# Designing a minibinder for an RND transporter

The binder covers a patch of strands and an adjoining loop on an RND transporter from Burkholderiales. Methionines, a valine and a leucine make the middle of this surface largely nonpolar, while positively charged strand residues and a loop glutamate offer polar partners.

Target sequence, possibly a single domain: MKKLLTALSATLLAAAAFAQAALPAVEGEVRKIDTDAKKITLEHGDIPNLEMTGMTMVFRVKDPELLSKVKPGDKVRFTADKVDGALTVLSIEPEPAS

Starting binder, 87 residues: SYEELKEETIKFVKENVEKVKNDEKKSLELFRKIRKKFREAKKAQPDETELIELANEIYLIVLEVMKGDKKLLKILASILNDVPFND

The two are predicted to dock like this:
Amino acid sequence: MKKLLTALSATLLAAAAFAQAALPAVEGEVRKIDTDAKKITLEHGDIPNLEMTGMTMVFRVKDPELLSKVKPGDKVRFTADKVDGALTVLSIEPEPAS
Amino acid sequence: SYEELKEETIKFVKENVEKVKNDEKKSLELFRKIRKKFREAKKAQPDETELIELANEIYLIVLEVMKGDKKLLKILASILNDVPFND
Repeated sequence: MKKLLTALSATLLAAAAFAQAALPAVEGEVRKIDTDAKKITLEHGDIPNLEMTGMTMVFRVKDPELLSKVKPGDKVRFTADKVDGALTVLSIEPEPAS
Repeated sequence: SYEELKEETIKFVKENVEKVKNDEKKSLELFRKIRKKFREAKKAQPDETELIELANEIYLIVLEVMKGDKKLLKILASILNDVPFND
């Protein structure tokens, strides 16, 4: 019984590692949108999955419909990762008014 | 030209970052030289987006080499975040 529980615990840890691949949401503010270039400039907080401290960054956007959800000056929540060597926004939503 | 200064800056970072890995004093000296080169590129008057993209590229090159050194990466990010918006 104890050996079986140990094996199950190891399996659960491996599964948890796969789930941890989900990207954390980051708070930011939209500085500029360039629809033609598929780029967005964000003044953002820390991005843990990239070990990046808060700064202003230009991100690529693969899905141009994401840019239609936001406008310059909006406070947003977004996810980003390095895709094909470039910083890329993967999801973005306007932050609700408080 | 801005493109020449940008390419020179990127080349300088790539050529030197591995040499100063694990040496805090030399890393800080490198960051001071990076700031100087970045300010020189700024004098060529690129638009704001181009300058931010150069800052992004510099940060990513150093991050790849110095991943895990949060102190040095925060210092570099502060330098790169400051230059595009302040003289």

The binder meets this surface mainly through helices 3 and 4. All structures and binding effects here are computed rather than measured, and may be mistaken. Each variant is compared with the parent sequence, the best design up to that point. Residues belong to the binder unless marked as the target's.

## The nonpolar middle and its rim

Problem: What happens with L60A in helix 3 and L80E in helix 4?

Solution: The variant ranks far lower. L60 rests against target L87 and L80 grazes target M55, but the new binder cannot be placed reliably. Shrinking one leucine and putting a charge near methionine could both spoil nonpolar packing.

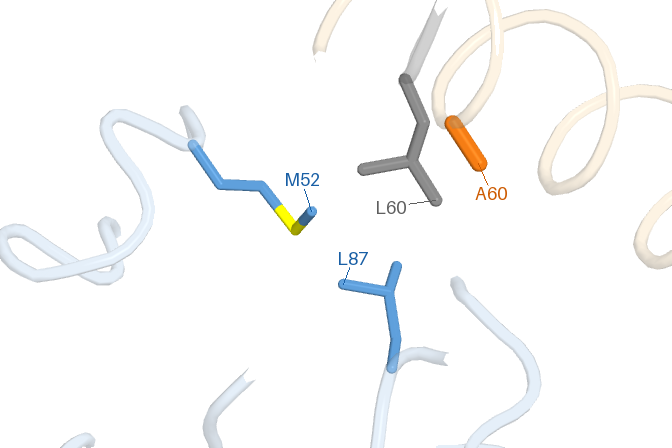
L60A beside target M52 and L87, with the old side chain gray, the new one orange and target residues blue. These views use one predicted model apiece and draw its polar contacts as dashes; the discussion ignores those that don't recur across predictions.

Problem: How do E48Y in helix 3 and K74L in helix 4 fare?

Solution: They are predicted to be harmless, but are not kept. Position 48 trades a salt bridge with target R31 for packing against target K32 and T41. L74 sits more snugly against target T53, while Y59 gains hydrogen bonding there and leaves target M57. These exchanges may cancel out.

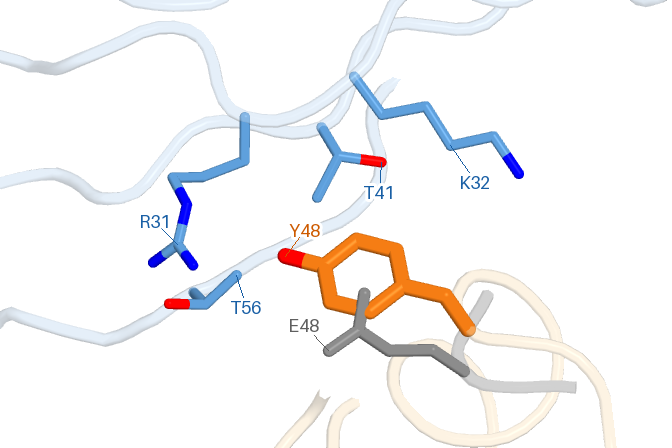
E48Y with target R31, K32, T41 and T56.

Problem: What follows from N56Q in helix 3 and D82G in helix 4?

Solution: This variant ranks higher and becomes the parent sequence. Q56 keeps the hydrogen bond to the backbone of target V58 and the contact with target M57, and also reaches target L87. Its extra methylene may explain the gain, although D82G, with no lasting contact, is not tested separately. Nearby, Y59 swaps packing against target M52 for a hydrogen bond to the backbone of target T53.

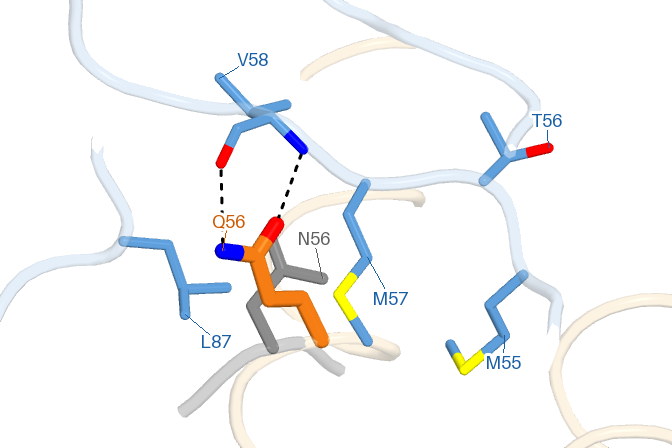
N56Q with target M57, V58 and L87.

Problem: What do L63P in helix 3 and A77V in helix 4 do?

Solution: The modelled interaction gets weaker. V77 adds target T53 to its contact with target M55, but P63 loses leucine's light touch on target L50 and E51. Proline may distort the helix, or valine may fit less comfortably than alanine.

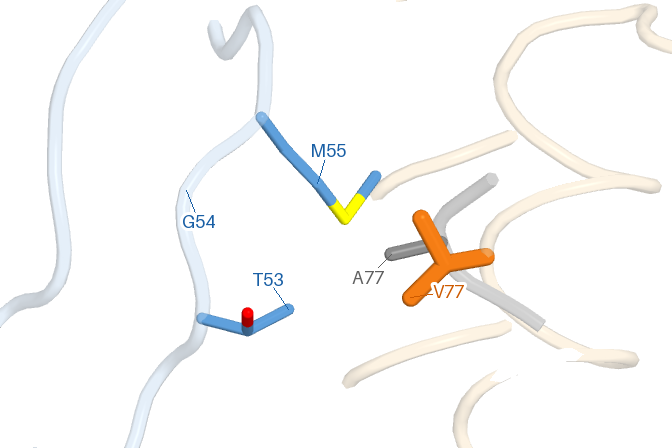
A77V with target T53, G54 and M55.

Problem: How does the combination of E53R, Q56N, L60Q and K74I compare?

Solution: It brings a large predicted loss, with no dependable binding arrangement. E53R puts a positive charge where glutamate pairs with target K39, and Q56N shortens the side chain that reaches target L87. L60Q adds polarity near target M52 and L87, while K74I alters a faint contact with target T53. Repulsion and poorer packing may combine.

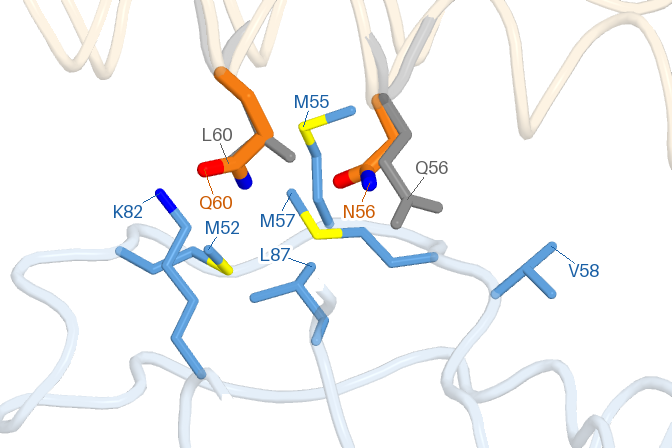
Q56N and L60Q near target M52, M57, V58 and L87, with the variant laid onto the earlier design's pose.

Problem: What is the effect of E53W and Y59F, both in helix 3?

Solution: The variant is predicted to bind more weakly. W53 gives up the salt bridge with target K39 and the contact with target V58. F59 still lies against target M55 and M57 but loses target T53, including the backbone hydrogen bond that tyrosine's hydroxyl allows. Either change could contribute.

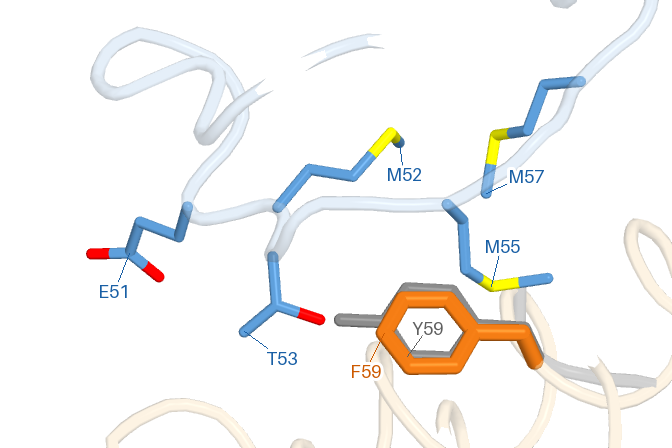
Y59F with target T53, M55 and M57.

## Around the target loop and beyond the contact surface

Problem: What does N81M in helix 4 do alone?

Solution: It is predicted to be helpful and is carried forward. N81 only brushes target M55 and T56 in the parent sequence, whereas M81 settles against target M55. A flexible nonpolar side chain probably suits that methionine better than an amide does. Meanwhile, K74 gains packing with target T53 and A77 loses it with target M55.

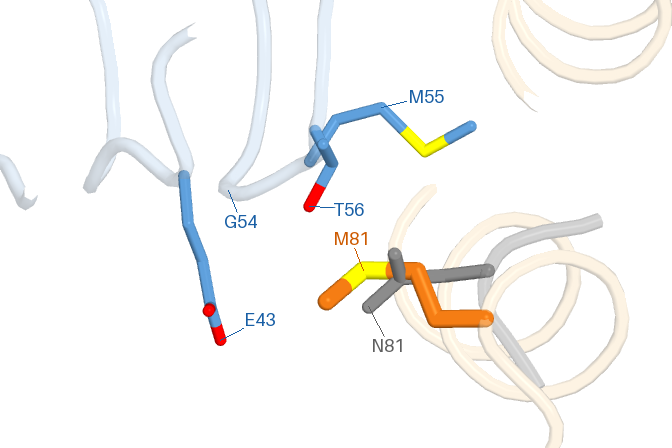
N81M with target G54, M55 and T56.

Problem: Where do K67F, in a binder loop, and L80Y leave the design?

Solution: It ranks much lower. F67 still touches target E51 but cannot form lysine's salt bridge, and Y80 meets target M55 more loosely than leucine does. Y59 and K74 also lose contacts with target T53. A new hydrogen bond from the G68 backbone to target E51 apparently does not compensate.

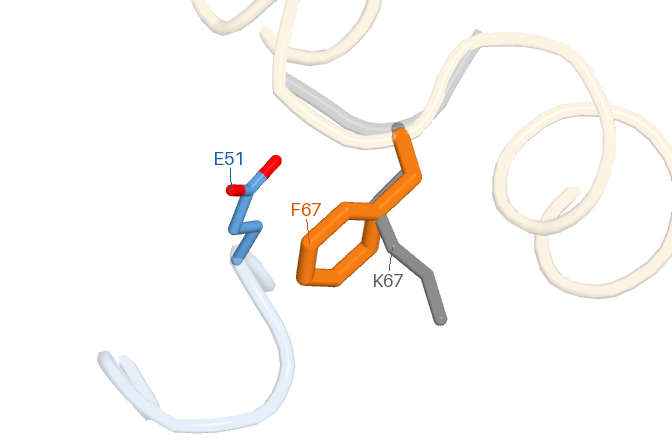
K67F beside target E51, with the old binder laid onto the new pose.

Problem: What comes of E40K in helix 2 and P84V in helix 4?

Solution: The result is a predicted gain, and both changes join the parent sequence. Neither position holds a target contact before or after. Elsewhere, Q56, Y59 and A77 gain packing, while K74 and L80 lose some and Y59 loses a hydrogen bond. The contacts do not clearly explain this result.

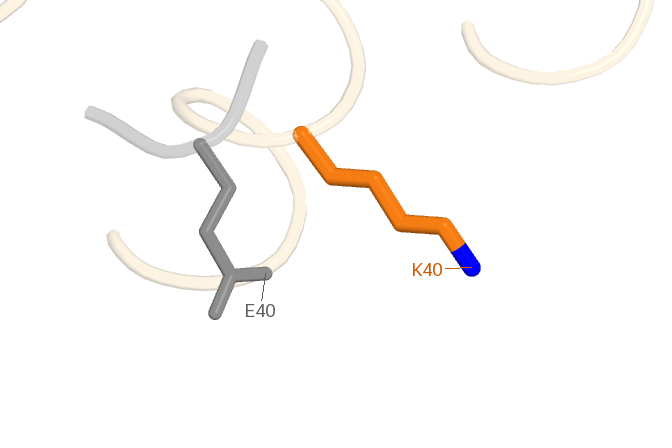
E40K, with no target residue close enough to be drawn.

## The face of helix 3

Problem: How does the design respond to E53S, with L73T in helix 4?

Solution: It ranks about the same, so the parent sequence stays. S53 loses the salt bridge to target K39 and only skims target V58, while position 73 remains in slight contact with target T53. I52 and Q56 lose some packing as Y59 gains target M52. The salt bridge therefore seems dispensable here.

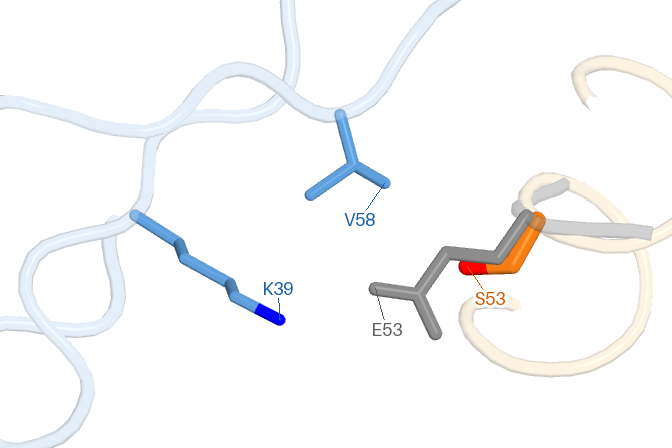
E53S with target K39 and V58.

Problem: What happens with Q56F and K74Q?

Solution: The pair is predicted to be very harmful, leaving the binder's placement uncertain. Q56 lies against target M57 and L87 and hydrogen-bonds to the backbone of target V58, which a phenyl ring cannot do. That change is the likelier cause, since K74 hardly meets target T53 and tolerates leucine in an earlier variant.

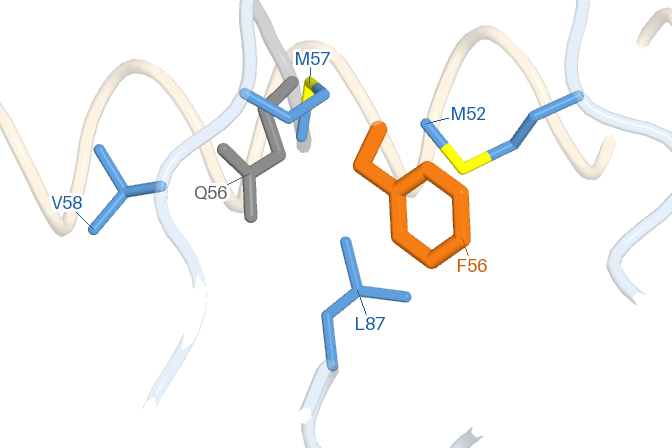
Q56F with target M52, M57, V58 and L87.

Problem: What does Y59R do by itself?

Solution: The modelled interaction gets much weaker, and no reliable complex emerges. Y59 covers target T53, M55 and M57 and hydrogen-bonds to the backbone of target T53. Charged, flexible arginine is probably a poor substitute for a flat ring among methionines.

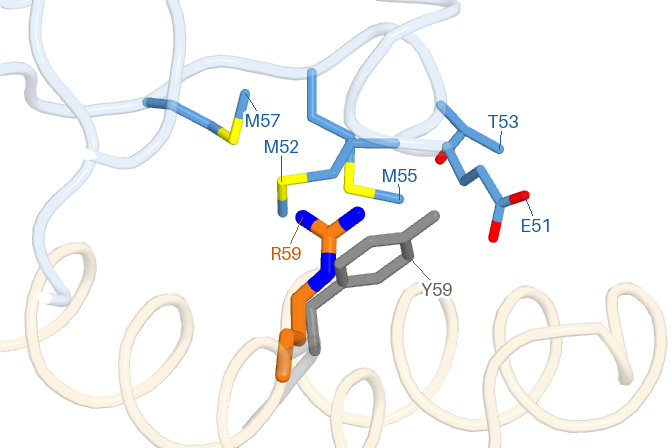
Y59R with target T53, M55 and M57.

Problem: How do T49K, I52N and A55L fare together with F85N in helix 4?

Solution: They give a large predicted loss, without a trustworthy placement. Asparagines replace I52, which sits on target T56, M57 and V58, and F85, which leans on target R31 and T56. T49K puts a like charge near its former hydrogen-bond partner, target K32, and A55L adds bulk near target M55. Lost packing, repulsion and crowding are all plausible.

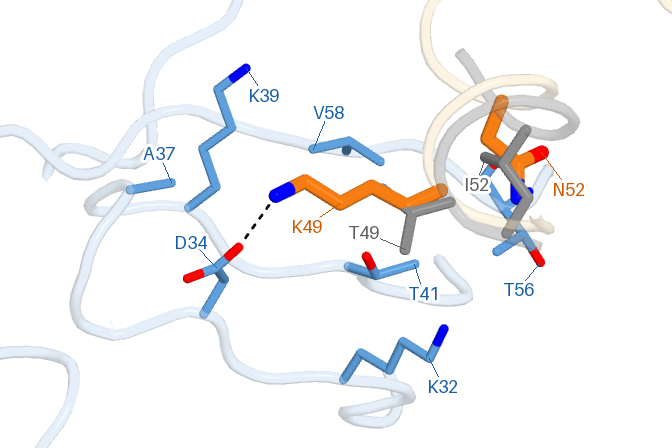
I52N and T49K with target K32, T56 and V58.

Problem: What follows from E4K and E7R in helix 1, L63Q in helix 3 and S78K in helix 4?

Solution: The variant is predicted to bind more tightly and becomes the parent sequence. Where L63 only grazes target L50 and E51, Q63 hydrogen-bonds to their backbone, although K67 loses its salt bridge to target E51. The other changed positions make no lasting contact. An amide meeting exposed backbone is a likely explanation, but its effect is not isolated.

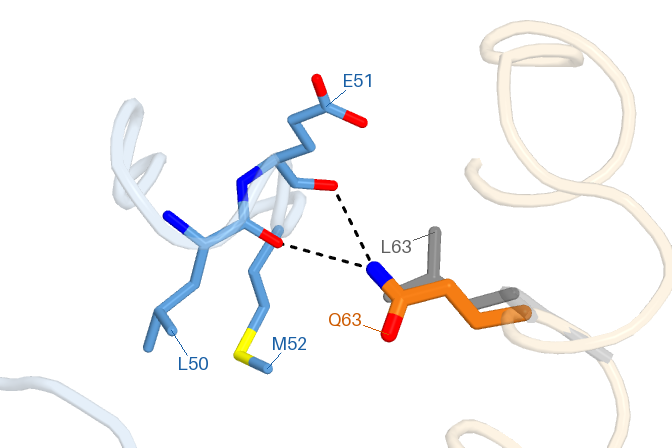
L63Q with target L50, E51 and M52.

## Across the target strands

Problem: What is the effect of E48H, Q56Y, L60F and K74Y?

Solution: This variant ranks far lower and cannot be positioned with confidence. It replaces the glutamate paired with target R31 and the glutamine bonded to the backbone of target V58. Rings also replace the light contacts of L60 with target M52 and L87, and of K74 with target T53. As with Q56F, a ring at position 56 may fit badly.

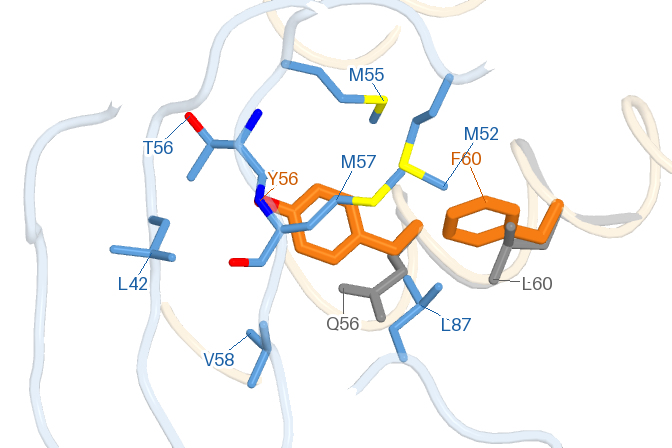
Q56Y and L60F near target M52, M57, V58 and L87, with the variant laid onto the earlier design's pose.

Problem: How do T49E, I52P, L73M and A77L compare with the parent sequence?

Solution: Predicted binding is much weaker, and the new contacts are uncertain. Proline removes isoleucine's fit against target T56, M57 and V58 and may bend helix 3. The other changes could also matter, since they replace the partner of target K32 and alter side chains near target T53 and M55.

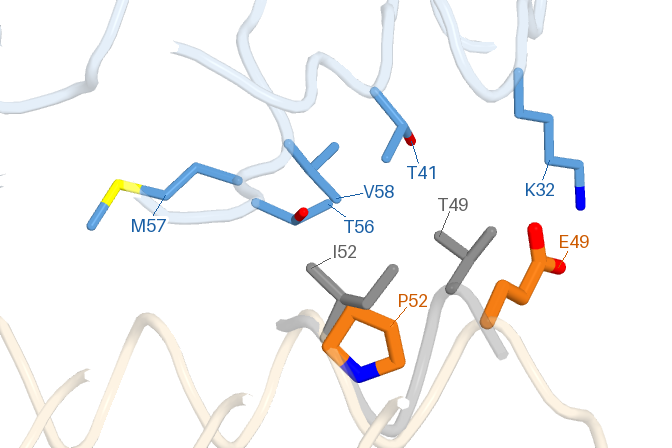
T49E and I52P near target K32, T56, M57 and V58, with the variant laid onto the earlier design's pose.

Problem: What do E48I, E53Y, L73P and F85G do?

Solution: They are predicted to be very harmful. Y53 still meets target K39 and V58, with a hydrogen bond replacing the salt bridge. However, I48 loses target R31, G85 loses target R31 and T56, and P73 loses a faint contact with target T53. Proline and glycine may also destabilize helix 4.

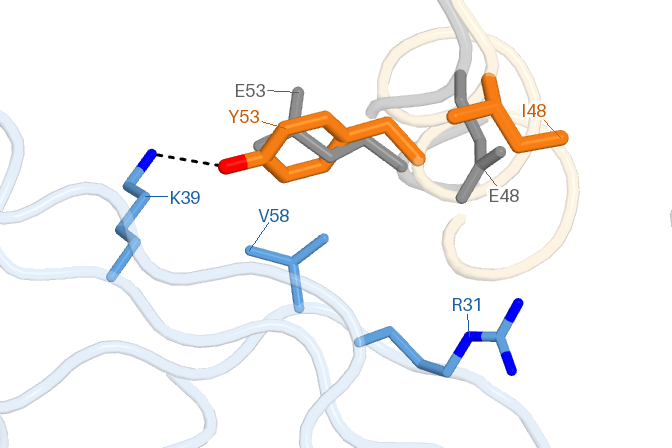
E53Y and E48I with target R31, K39 and V58.

Problem: What results from I52A, E53R, Q56E and Y59F?

Solution: The predicted loss is large, and no convincing arrangement is found. Alanine offers less surface to target T56, M57 and V58, and arginine may repel target K39. Glutamate lacks the amide that can donate a hydrogen bond to the backbone of target V58, and F59 lacks tyrosine's hydroxyl near target T53. Their effects cannot be separated.

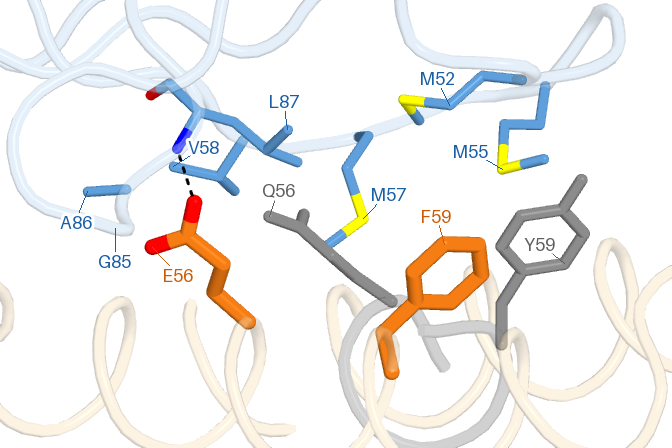
Y59F and Q56E with target M55, M57, V58 and L87.

## The whole interface

The best design carries E4K, E7R, E40K, N56Q, L63Q, S78K, N81M, D82G and P84V. It ranks far higher than the start, and its interface is predicted with confidence.

Final sequence: SYEKLKRETIKFVKENVEKVKNDEKKSLELFRKIRKKFRKAKKAQPDETELIELAQEIYLIVQEVMKGDKKLLKILAKILMGVVFND

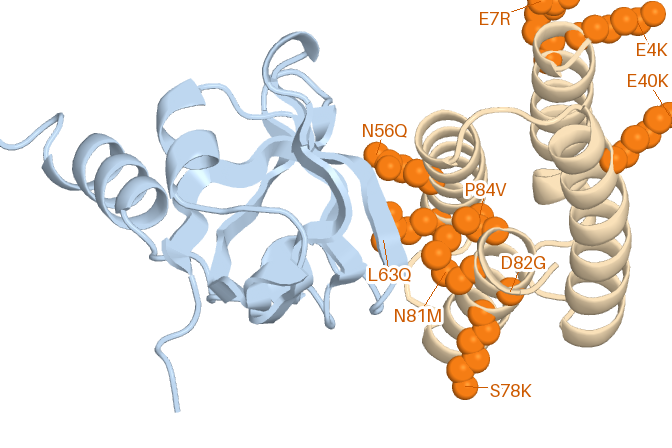
The final complex, with the target pale blue, the binder pale orange and side chains that differ from the start as orange spheres.

The predictions favor nonpolar cover over the target's middle: I52 against target T56, M57 and V58, the Y59 ring against target T53, M55 and M57, and small A77 and flexible M81 against target M55. They also favor amides that reach the target backbone, with Q56 at target V58 and Q63 at target L50 and E51. Only the preferences at positions 59 and 81 rest on single changes.

At the rim, acidic E48 and aromatic F85 meet target R31, polar T49 meets target K32, and acidic E53 meets target K39. Either salt bridge can be lost in a variant that ranks about the same.

The predictions disfavor arginine at position 59. With less certainty, because these changes come in groups, they also disfavor rings at position 56, replacing I52, L60, L80 or F85, positive charges facing the target's lysines, and new prolines in the contacting helices.